Substitutions in a minibinder for a bacterial UPF0175 family protein

The target is a bacterial UPF0175 family protein, or possibly one domain of it, and the binder is a helical minibinder of 76 residues. Every structure and outcome here comes from computational prediction, with nothing measured at the bench.

Target: MTVEISDQIINQSGVSGKEILLRAAIALFQEERLTLGQASQLAGLHQFEFQKELAARNIPIHYTEEQFHNDLRTIASIK

Starting design: SSLVDEFSKALKKLVKIAKKRGEKDVAKRLKSTGVRLLSALAAIEEGDDDFSETTREQVLTIAHVIINNPESLLAQ

This is the structural model for those sequences.
């Protein structure tokens, strides 16, 4: 699927196509229409960069202490 | 924040190293775990986390270890 947006509207607003994709990805992620991986792909960003954009906007991902302790075991097992 | 930025850079390097070694399952686990750790670190720096003091200290310790020695996690 492709979406066409007038260059005139974009130039007048000063908003880049990259920023439009980012804002769309964030909105769809918040609405639970896209996973974090899908949203980052739509934004054209590495998942770590997409998470930084969420953090800058105070949009949390759900992350409990139990999940953190599981992640500790994952990190420890990488060796 | 500079700590979140440094951690993000270190995580990217670590994922690249795992991929170059042909360890694709490791790279996948690092990416998913890394996203969650970045979220936790950002919340801690903003004062918005719900973690216990012990868990908060563990997140900060892991972030500093990875920032300072990303390649050492895959040394073997």
């Amino acid at each position: 699927m492709t979406v066409e947006i007038s260059d005139q509207i974009i130039n007048q607003s000063g908003v880049s196509g990259k920023e439009i994709l980012l804002r769309a990805a964030i909105a769809l992620f918040q609405e639970e229409r896209l996973t974090l991986g899908q949203a980052s792909q739509l934004a054209g960003l590495h998942q770590f960069e997409f998470q930084k954009e969420l953090a800058a906007r105070n949009i949390p991902i759900h992350y409990t202490e139990e999940q953190f302790h599981n992640d500790l075991r994952t990190i420890a097992s990488i060796k | 924040s500079s700590l979140v930025d440094e951690f993000s850079k270190a995580l990217k390097k670590l994922v690249k190293i795992a991929k170059k070694r042909g360890e694709k399952d490791v790279a996948k686990r690092l990416k998913s775990t890394g996203v969650r750790l970045l979220s936790a670190l950002a919340a801690i720096e903003e004062g918005d986390d719900d973690f216990s003091e012990t868990t908060r200290e563990q997140v900060l310790t892991i972030a500093h270890v990875i920032i300072n020695n990303p390649e050492s996690l895959l040394a073997q």

In the starting model, binder helix 1 lies along target H46, F48, E49 and K52, combining nonpolar contacts with salt bridges. Helix 2 spans the site, from target F48 and Q51 across I61 and Y63 to D71, I75 and I78. The following loop meets target Y63 and E65, and helix 3 rests against target F68 and L72. Each candidate is made from the incumbent, the best design so far, and compared with it.

V4→N + T33→Y + T55→F is predicted to impair binding, and the binder adopts a different pose. Binder T33 lay against target D71 and I75, whereas Y33 meets I61, H62 and Y63. Binder F55 gives up the threonine's hydrogen bond to target E65 and its contact with F68, landing by A55, N58 and I61. N4 loses a marginal contact with target K52. The two aromatic rings may be too large for the original arrangement.

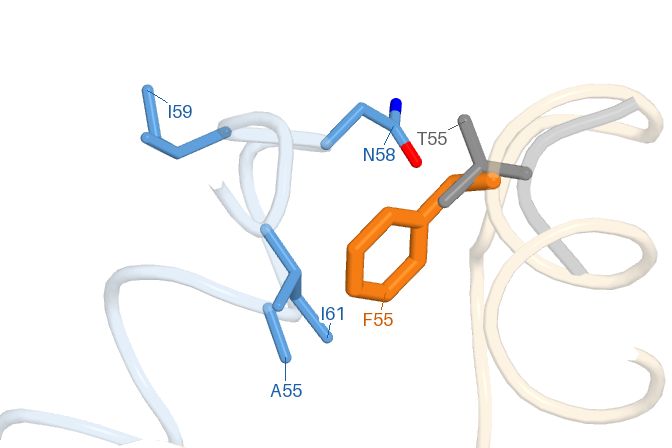
T55→F near target A55, N58 and I61, with the old binder overlaid on the new pose, the old side chain gray, the new one orange and target residues blue. Each close-up shows one of several predicted models, with close polar atoms joined by dashes; some don't hold up in repeat predictions, and the text doesn't count them.

L37→E + D50→E scores far below the incumbent, and the model cannot place the binder reliably. Binder L37 sat against target F68, while D50 only grazed E65. A carboxylate beside a phenyl ring is the likelier problem, since it would shed water without gaining a polar partner.

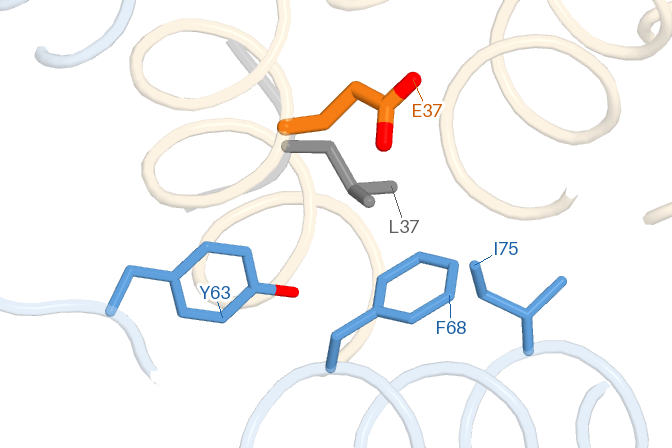
L37→E overlaid on the earlier pose, with target Y63, F68 and I75.

With L11→F + K12→Y, predicted binding is reduced and the pose becomes uncertain. Both original helix 1 residues touched target F48, and binder K12 also lay against H46 and formed a salt bridge with E49. Tyrosine cannot supply that positive charge, and two adjacent rings may crowd F48.

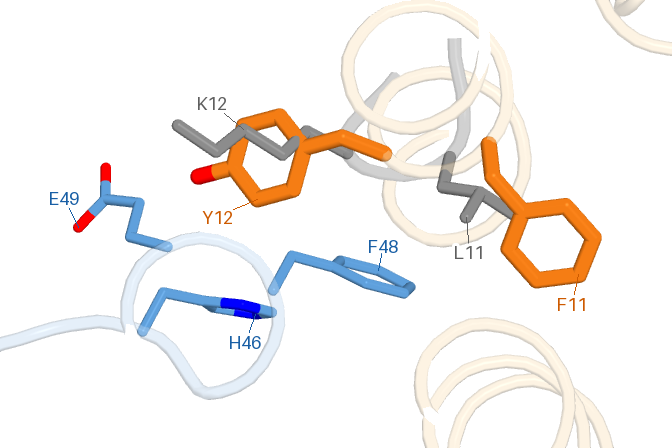
L11→F and K12→Y beside target H46, F48 and E49.

D5→Y + L11→E gives a much poorer predicted binder, with no dependable pose. The aspartate paired with target K52, and the leucine helped cover target F48. The substitutions remove a charge where it had a partner and add one against a nonpolar surface, so either could be costly.

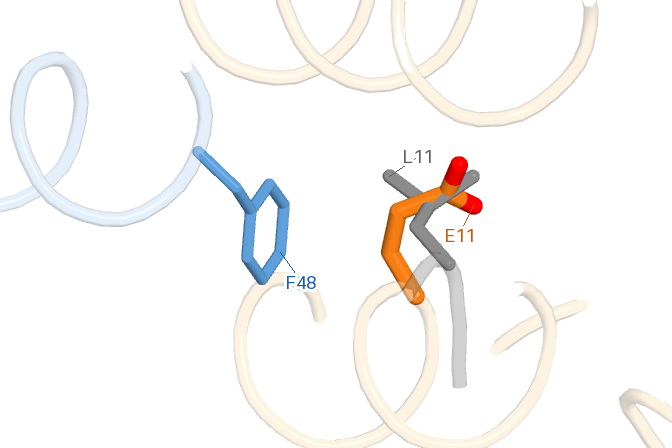
L11→E next to target F48.

D5→E + V35→W + L74→V is predicted to impair binding severely. No clear placement emerges. Binder E5 retains the charge that paired with target K52, and binder L74 hardly reached the target. Suspicion therefore falls on binder position 35, where valine nestled among target L36, Q47, F48 and Q51 in a space that probably cannot hold tryptophan.

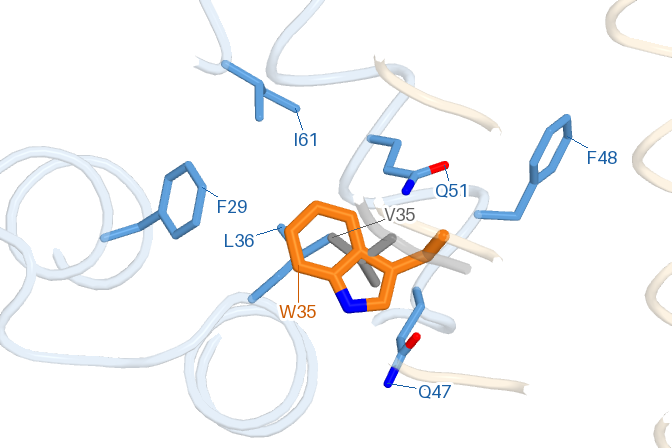
V35→W among target L36, Q47, F48 and Q51.

V15→L + R29→I + V35→A scores below the incumbent, and its position on the target is unresolved. Binder V15 touched target F48, and R29 lay along target T74. Alanine at 35 would leave part of the valine's niche empty. Together with the tryptophan candidate, this suggests a preference for medium size, though neither substitution is tested alone.

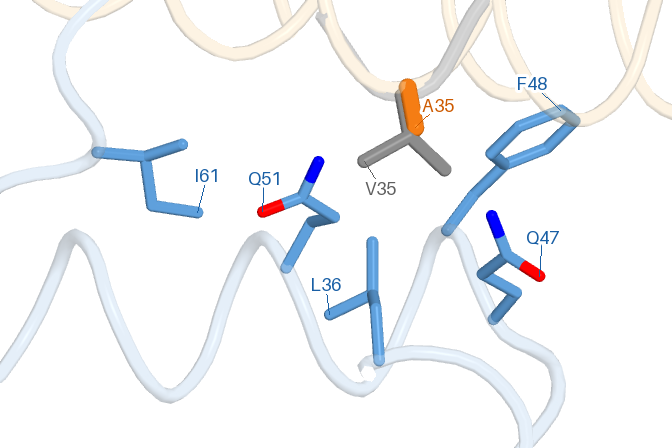
V35→A with target L36, Q47, F48 and Q51.

For R36→I + I62→L, predicted binding drops sharply and no pose is trustworthy. Binder R36 rested on target Y63 and formed a salt bridge with D71, which isoleucine cannot do. Binder I62 touched target F68 and L72. Leucine preserves its nonpolar character, making the arginine the more plausible loss.

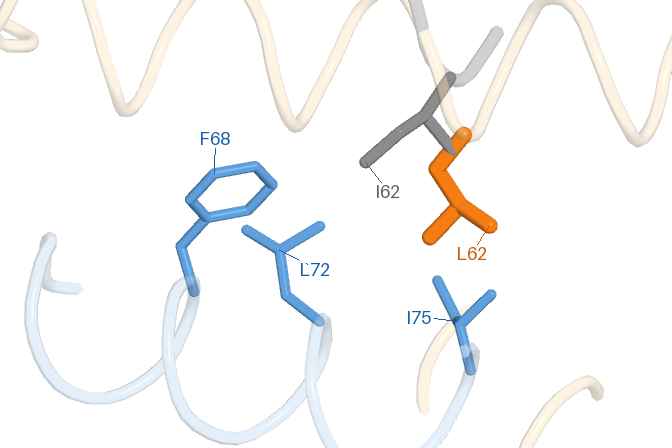
I62→L overlaid on the earlier pose, with target F68, L72 and I75.

R36→N + L37→F also scores far below the incumbent, without a settled pose. Asparagine is polar but lacks the charge and reach that linked binder R36 to target D71. Next door, phenylalanine needs more room than the leucine that fitted against target F68.

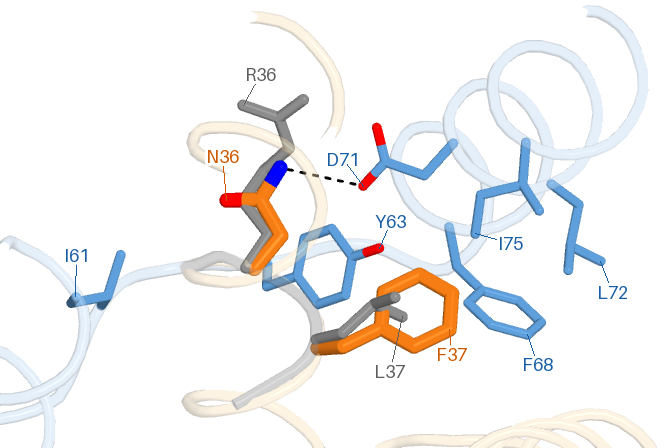
R36→N and L37→F with target I61, Y63, F68 and D71.

K31→A + S39→T + P70→A is predicted to weaken binding, leaving the placement in doubt. Binder K31 only brushed target Q47 and F48, and P70 had no lasting target contact. Binder S39 sat against target Q51 and I61, where an extra methyl group might not fit, but the contacts offer no firm explanation.

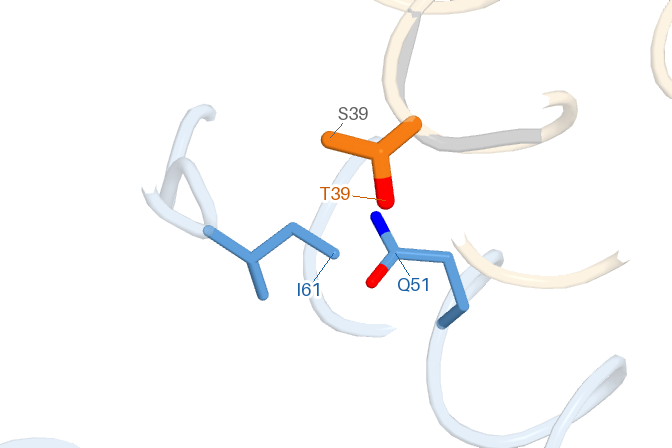
S39→T overlaid on the earlier pose, with target Q51 and I61.

L11→M + L38→D + A42→K makes a poorer predicted binder that the model cannot position with confidence. Binder L11 and L38 both contacted target F48, and A42 just reached target A55. Methionine stays nonpolar, but aspartate puts a charge by the ring, and lysine adds bulk and another charge at the edge of the interface.

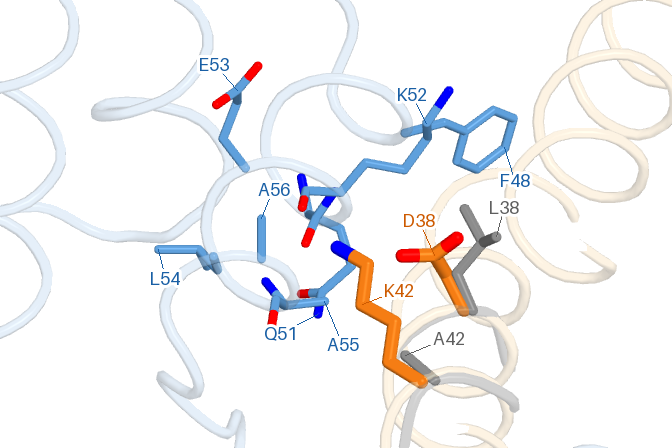
L38→D and A42→K overlaid on the earlier pose, near target F48, Q51, K52 and A55.

With S8→D + S52→E, predicted binding is greatly reduced and the pose is unreliable. Binder S8 hydrogen bonded to target E49, while binder S52 held target E65 through both backbone and side chain. Each substitution sets a negative charge beside a glutamate, so repulsion is a reasonable reading.

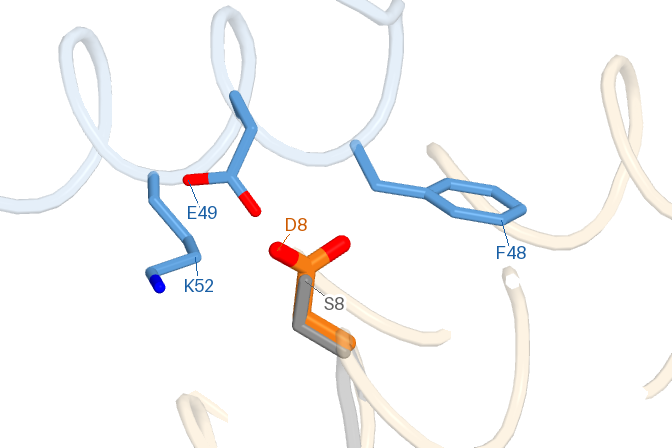
S8→D overlaid on the earlier pose, with target F48, E49 and K52.

K12→L + A40→L scores below the incumbent. Binder L12 still touches target H46 and F48 but loses the contact and salt bridge with E49. Binder L40 keeps the alanine's contact with target Y63 and adds F68. The added nonpolar contact apparently does not repay the lost charge pair, or else the larger residue at 40 brings strain of its own.

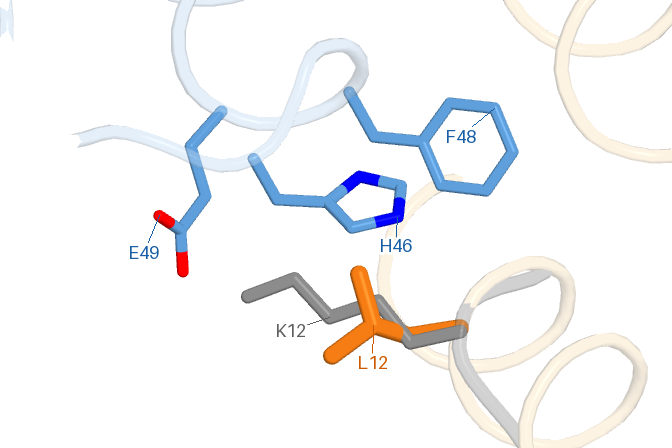
K12→L beside target H46, F48 and E49.

S8→N + Q58→L + V59→F is predicted to impair binding heavily, and no convincing pose is found. Binder Q58 and V59 both lay against target F68, where a second phenyl ring may be too bulky. Asparagine could also alter the geometry of the hydrogen bond that binder S8 made with target E49.

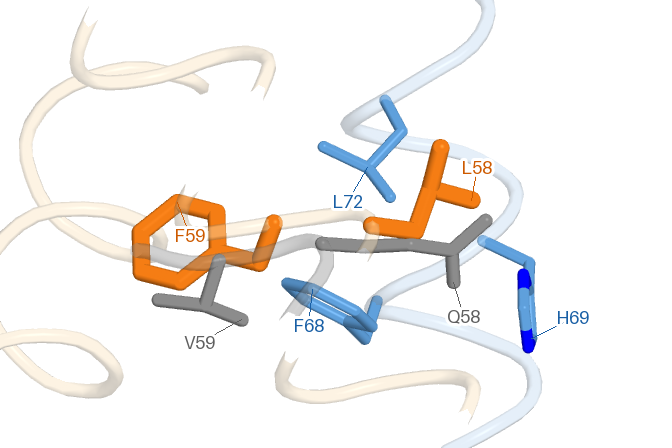
Q58→L and V59→F near target F68, H69 and L72.

K31→R + R36→P + T55→K yields a far poorer predicted binder of uncertain placement. Proline removes the salt bridge to target D71 and is likely to disturb binder helix 2. Lysine at binder 55 could in principle pair with target E65, but it replaces a compact residue that both hydrogen bonded to E65 and touched F68. The change at 31 is conservative and peripheral.

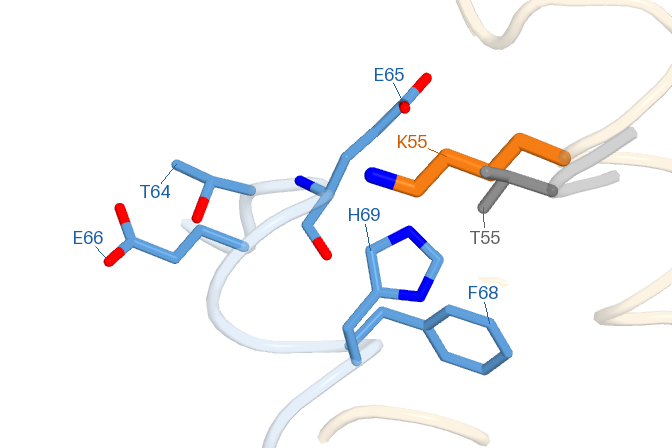
T55→K overlaid on the earlier pose, with target E65, F68 and H69.

R29→H + S52→G + L73→F is predicted to improve binding, and all three substitutions enter the incumbent. Binder H29 keeps the contact with target T74 and adds I78, although binder L30 loses its own contact with I78. G52 retains the backbone hydrogen bond to target E65 without the serine hydroxyl, and F73 only skims target K79. Elsewhere, binder S8 gains contact with target K52, and R36 with target I61. The histidine ring may suit the nonpolar I78, but the credit cannot be divided.

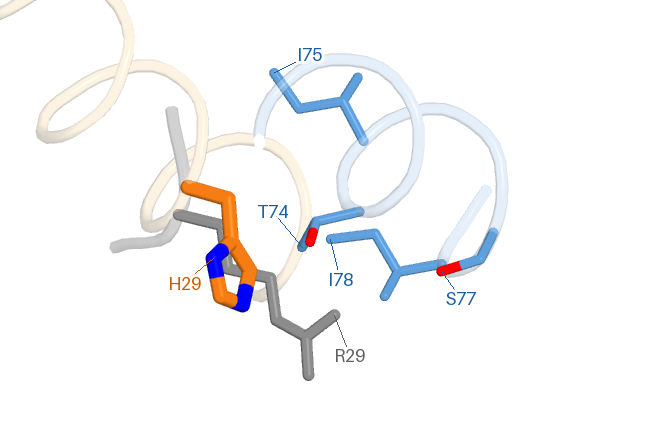
R29→H beside target T74, I75 and I78.

S39→W + L74→F scores far below the new incumbent. Binder W39 reaches target P60 and Y63 as well as Q51 and I61, but loses the hydrogen bond that S39 makes to the I61 backbone in the incumbent. Binder F74 has no persistent target contact. Binder F73 gains target I75, while H29 loses I78. The tryptophan may wedge the surfaces apart even as it touches more residues.

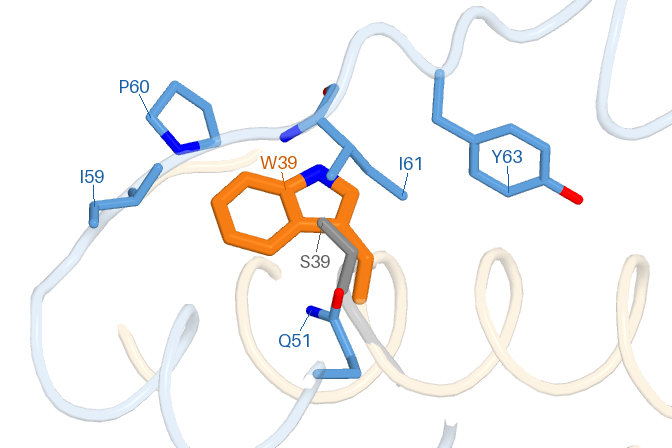
S39→W with target Q51, P60, I61 and Y63.

With H29→R + R36→K + G52→S, predicted binding falls steeply. None of the three new residues keeps a stable target contact, so their links to target T74, I78, I61, Y63, D71 and E65 all vanish. Two substitutions simply restore starting residues that did make contacts, which points toward binder K36. Positive charge alone may not replace arginine's longer reach and flat guanidinium group.

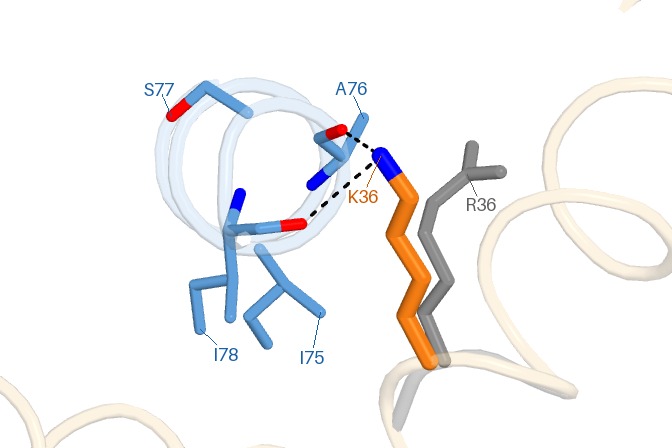
R36→K near target I75, A76, S77 and I78, with the old binder overlaid on the new pose.

H29→R + L37→F + A75→K is a much poorer predicted binder, and its pose is indeterminate. It gives up the histidine that touched target T74 and I78, and again enlarges the leucine facing target F68. Binder K75 also brings a positive charge near target K79, which alanine scarcely touched. Any of these could contribute.

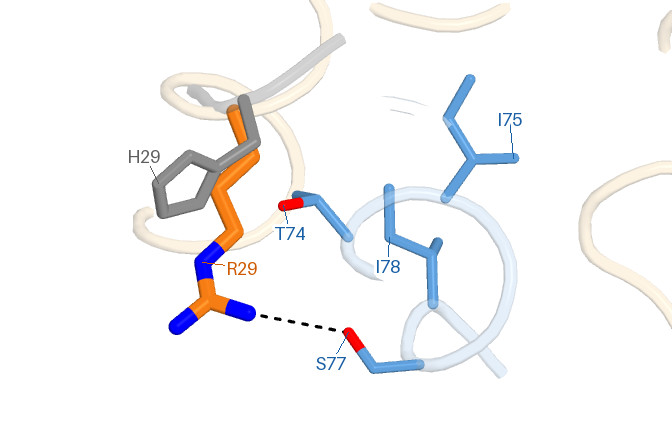
H29→R beside target T74, I75 and I78.

F51→W + L74→Y scores above the incumbent, and both substitutions are kept. In the binder loop, W51 preserves the phenylalanine's contacts with target Y63, T64 and E65 and extends to F68. Binder Y74 makes no regular target contact, but neighboring F73 now rests on target I75 and K79. The loop seems to have room for the larger ring, though an indirect contribution from Y74 remains possible.

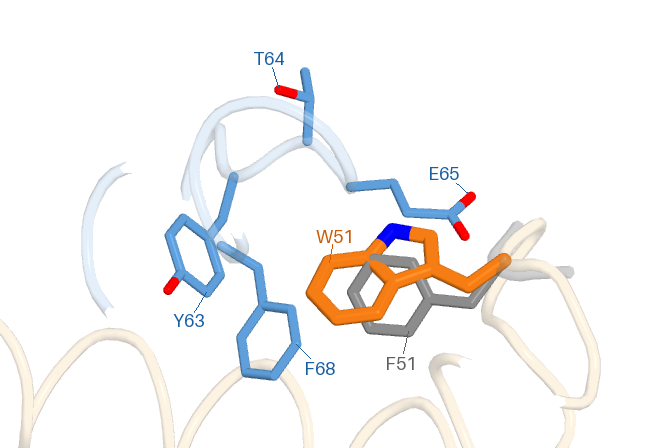
F51→W with target Y63, T64, E65 and F68.

This candidate is the best design overall. It carries R29→H + F51→W + S52→G + L73→F + L74→Y, has a confidently modelled interface and is a far better predicted binder than the starting design.

Final design: SSLVDEFSKALKKLVKIAKKRGEKDVAKHLKSTGVRLLSALAAIEEGDDDWGETTREQVLTIAHVIINNPESFYAQ

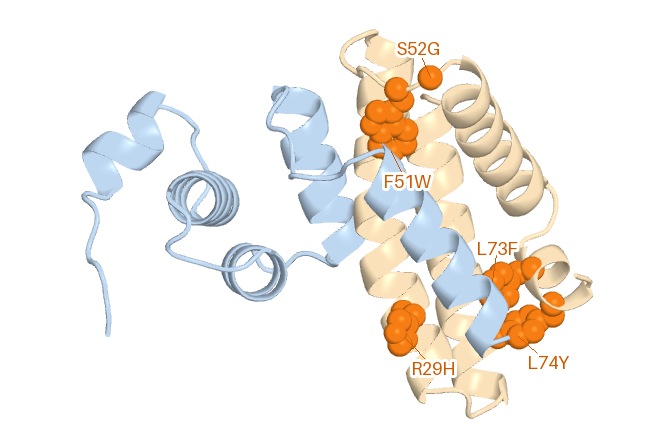
The final complex, with the target pale blue, the binder pale orange and side chains that differ from the start as orange spheres.

The predictions favor a binder that covers two target phenylalanines with closely fitting, mostly aliphatic side chains. Binder L11, V15, V35 and L38 surround target F48, while L37, V59 and I62 meet target F68 alongside T55 and Q58. Around these patches, the favored designs keep complementary charges: binder D5 for target K52, K12 for target E49, and R36 for target D71, with the arginine also lying on I61 and Y63. Small residues suit the close approaches, with binder S8 at target E49, S39 at Q51 and I61, and T55 and the G52 backbone hydrogen bonding to E65.

Added rings appear best placed toward the margins, with binder H29 on target T74 and I78, W51 along target Y63 to F68, and F73 on target I75 and K79. The predictions disfavor charges against the two phenylalanines, acidic residues facing target E49 or E65, bulky rings at binder 35, 37, 39, 55 or 59, and replacement of K12 or R36. Since every candidate combines substitutions, these preferences for individual positions remain inferences.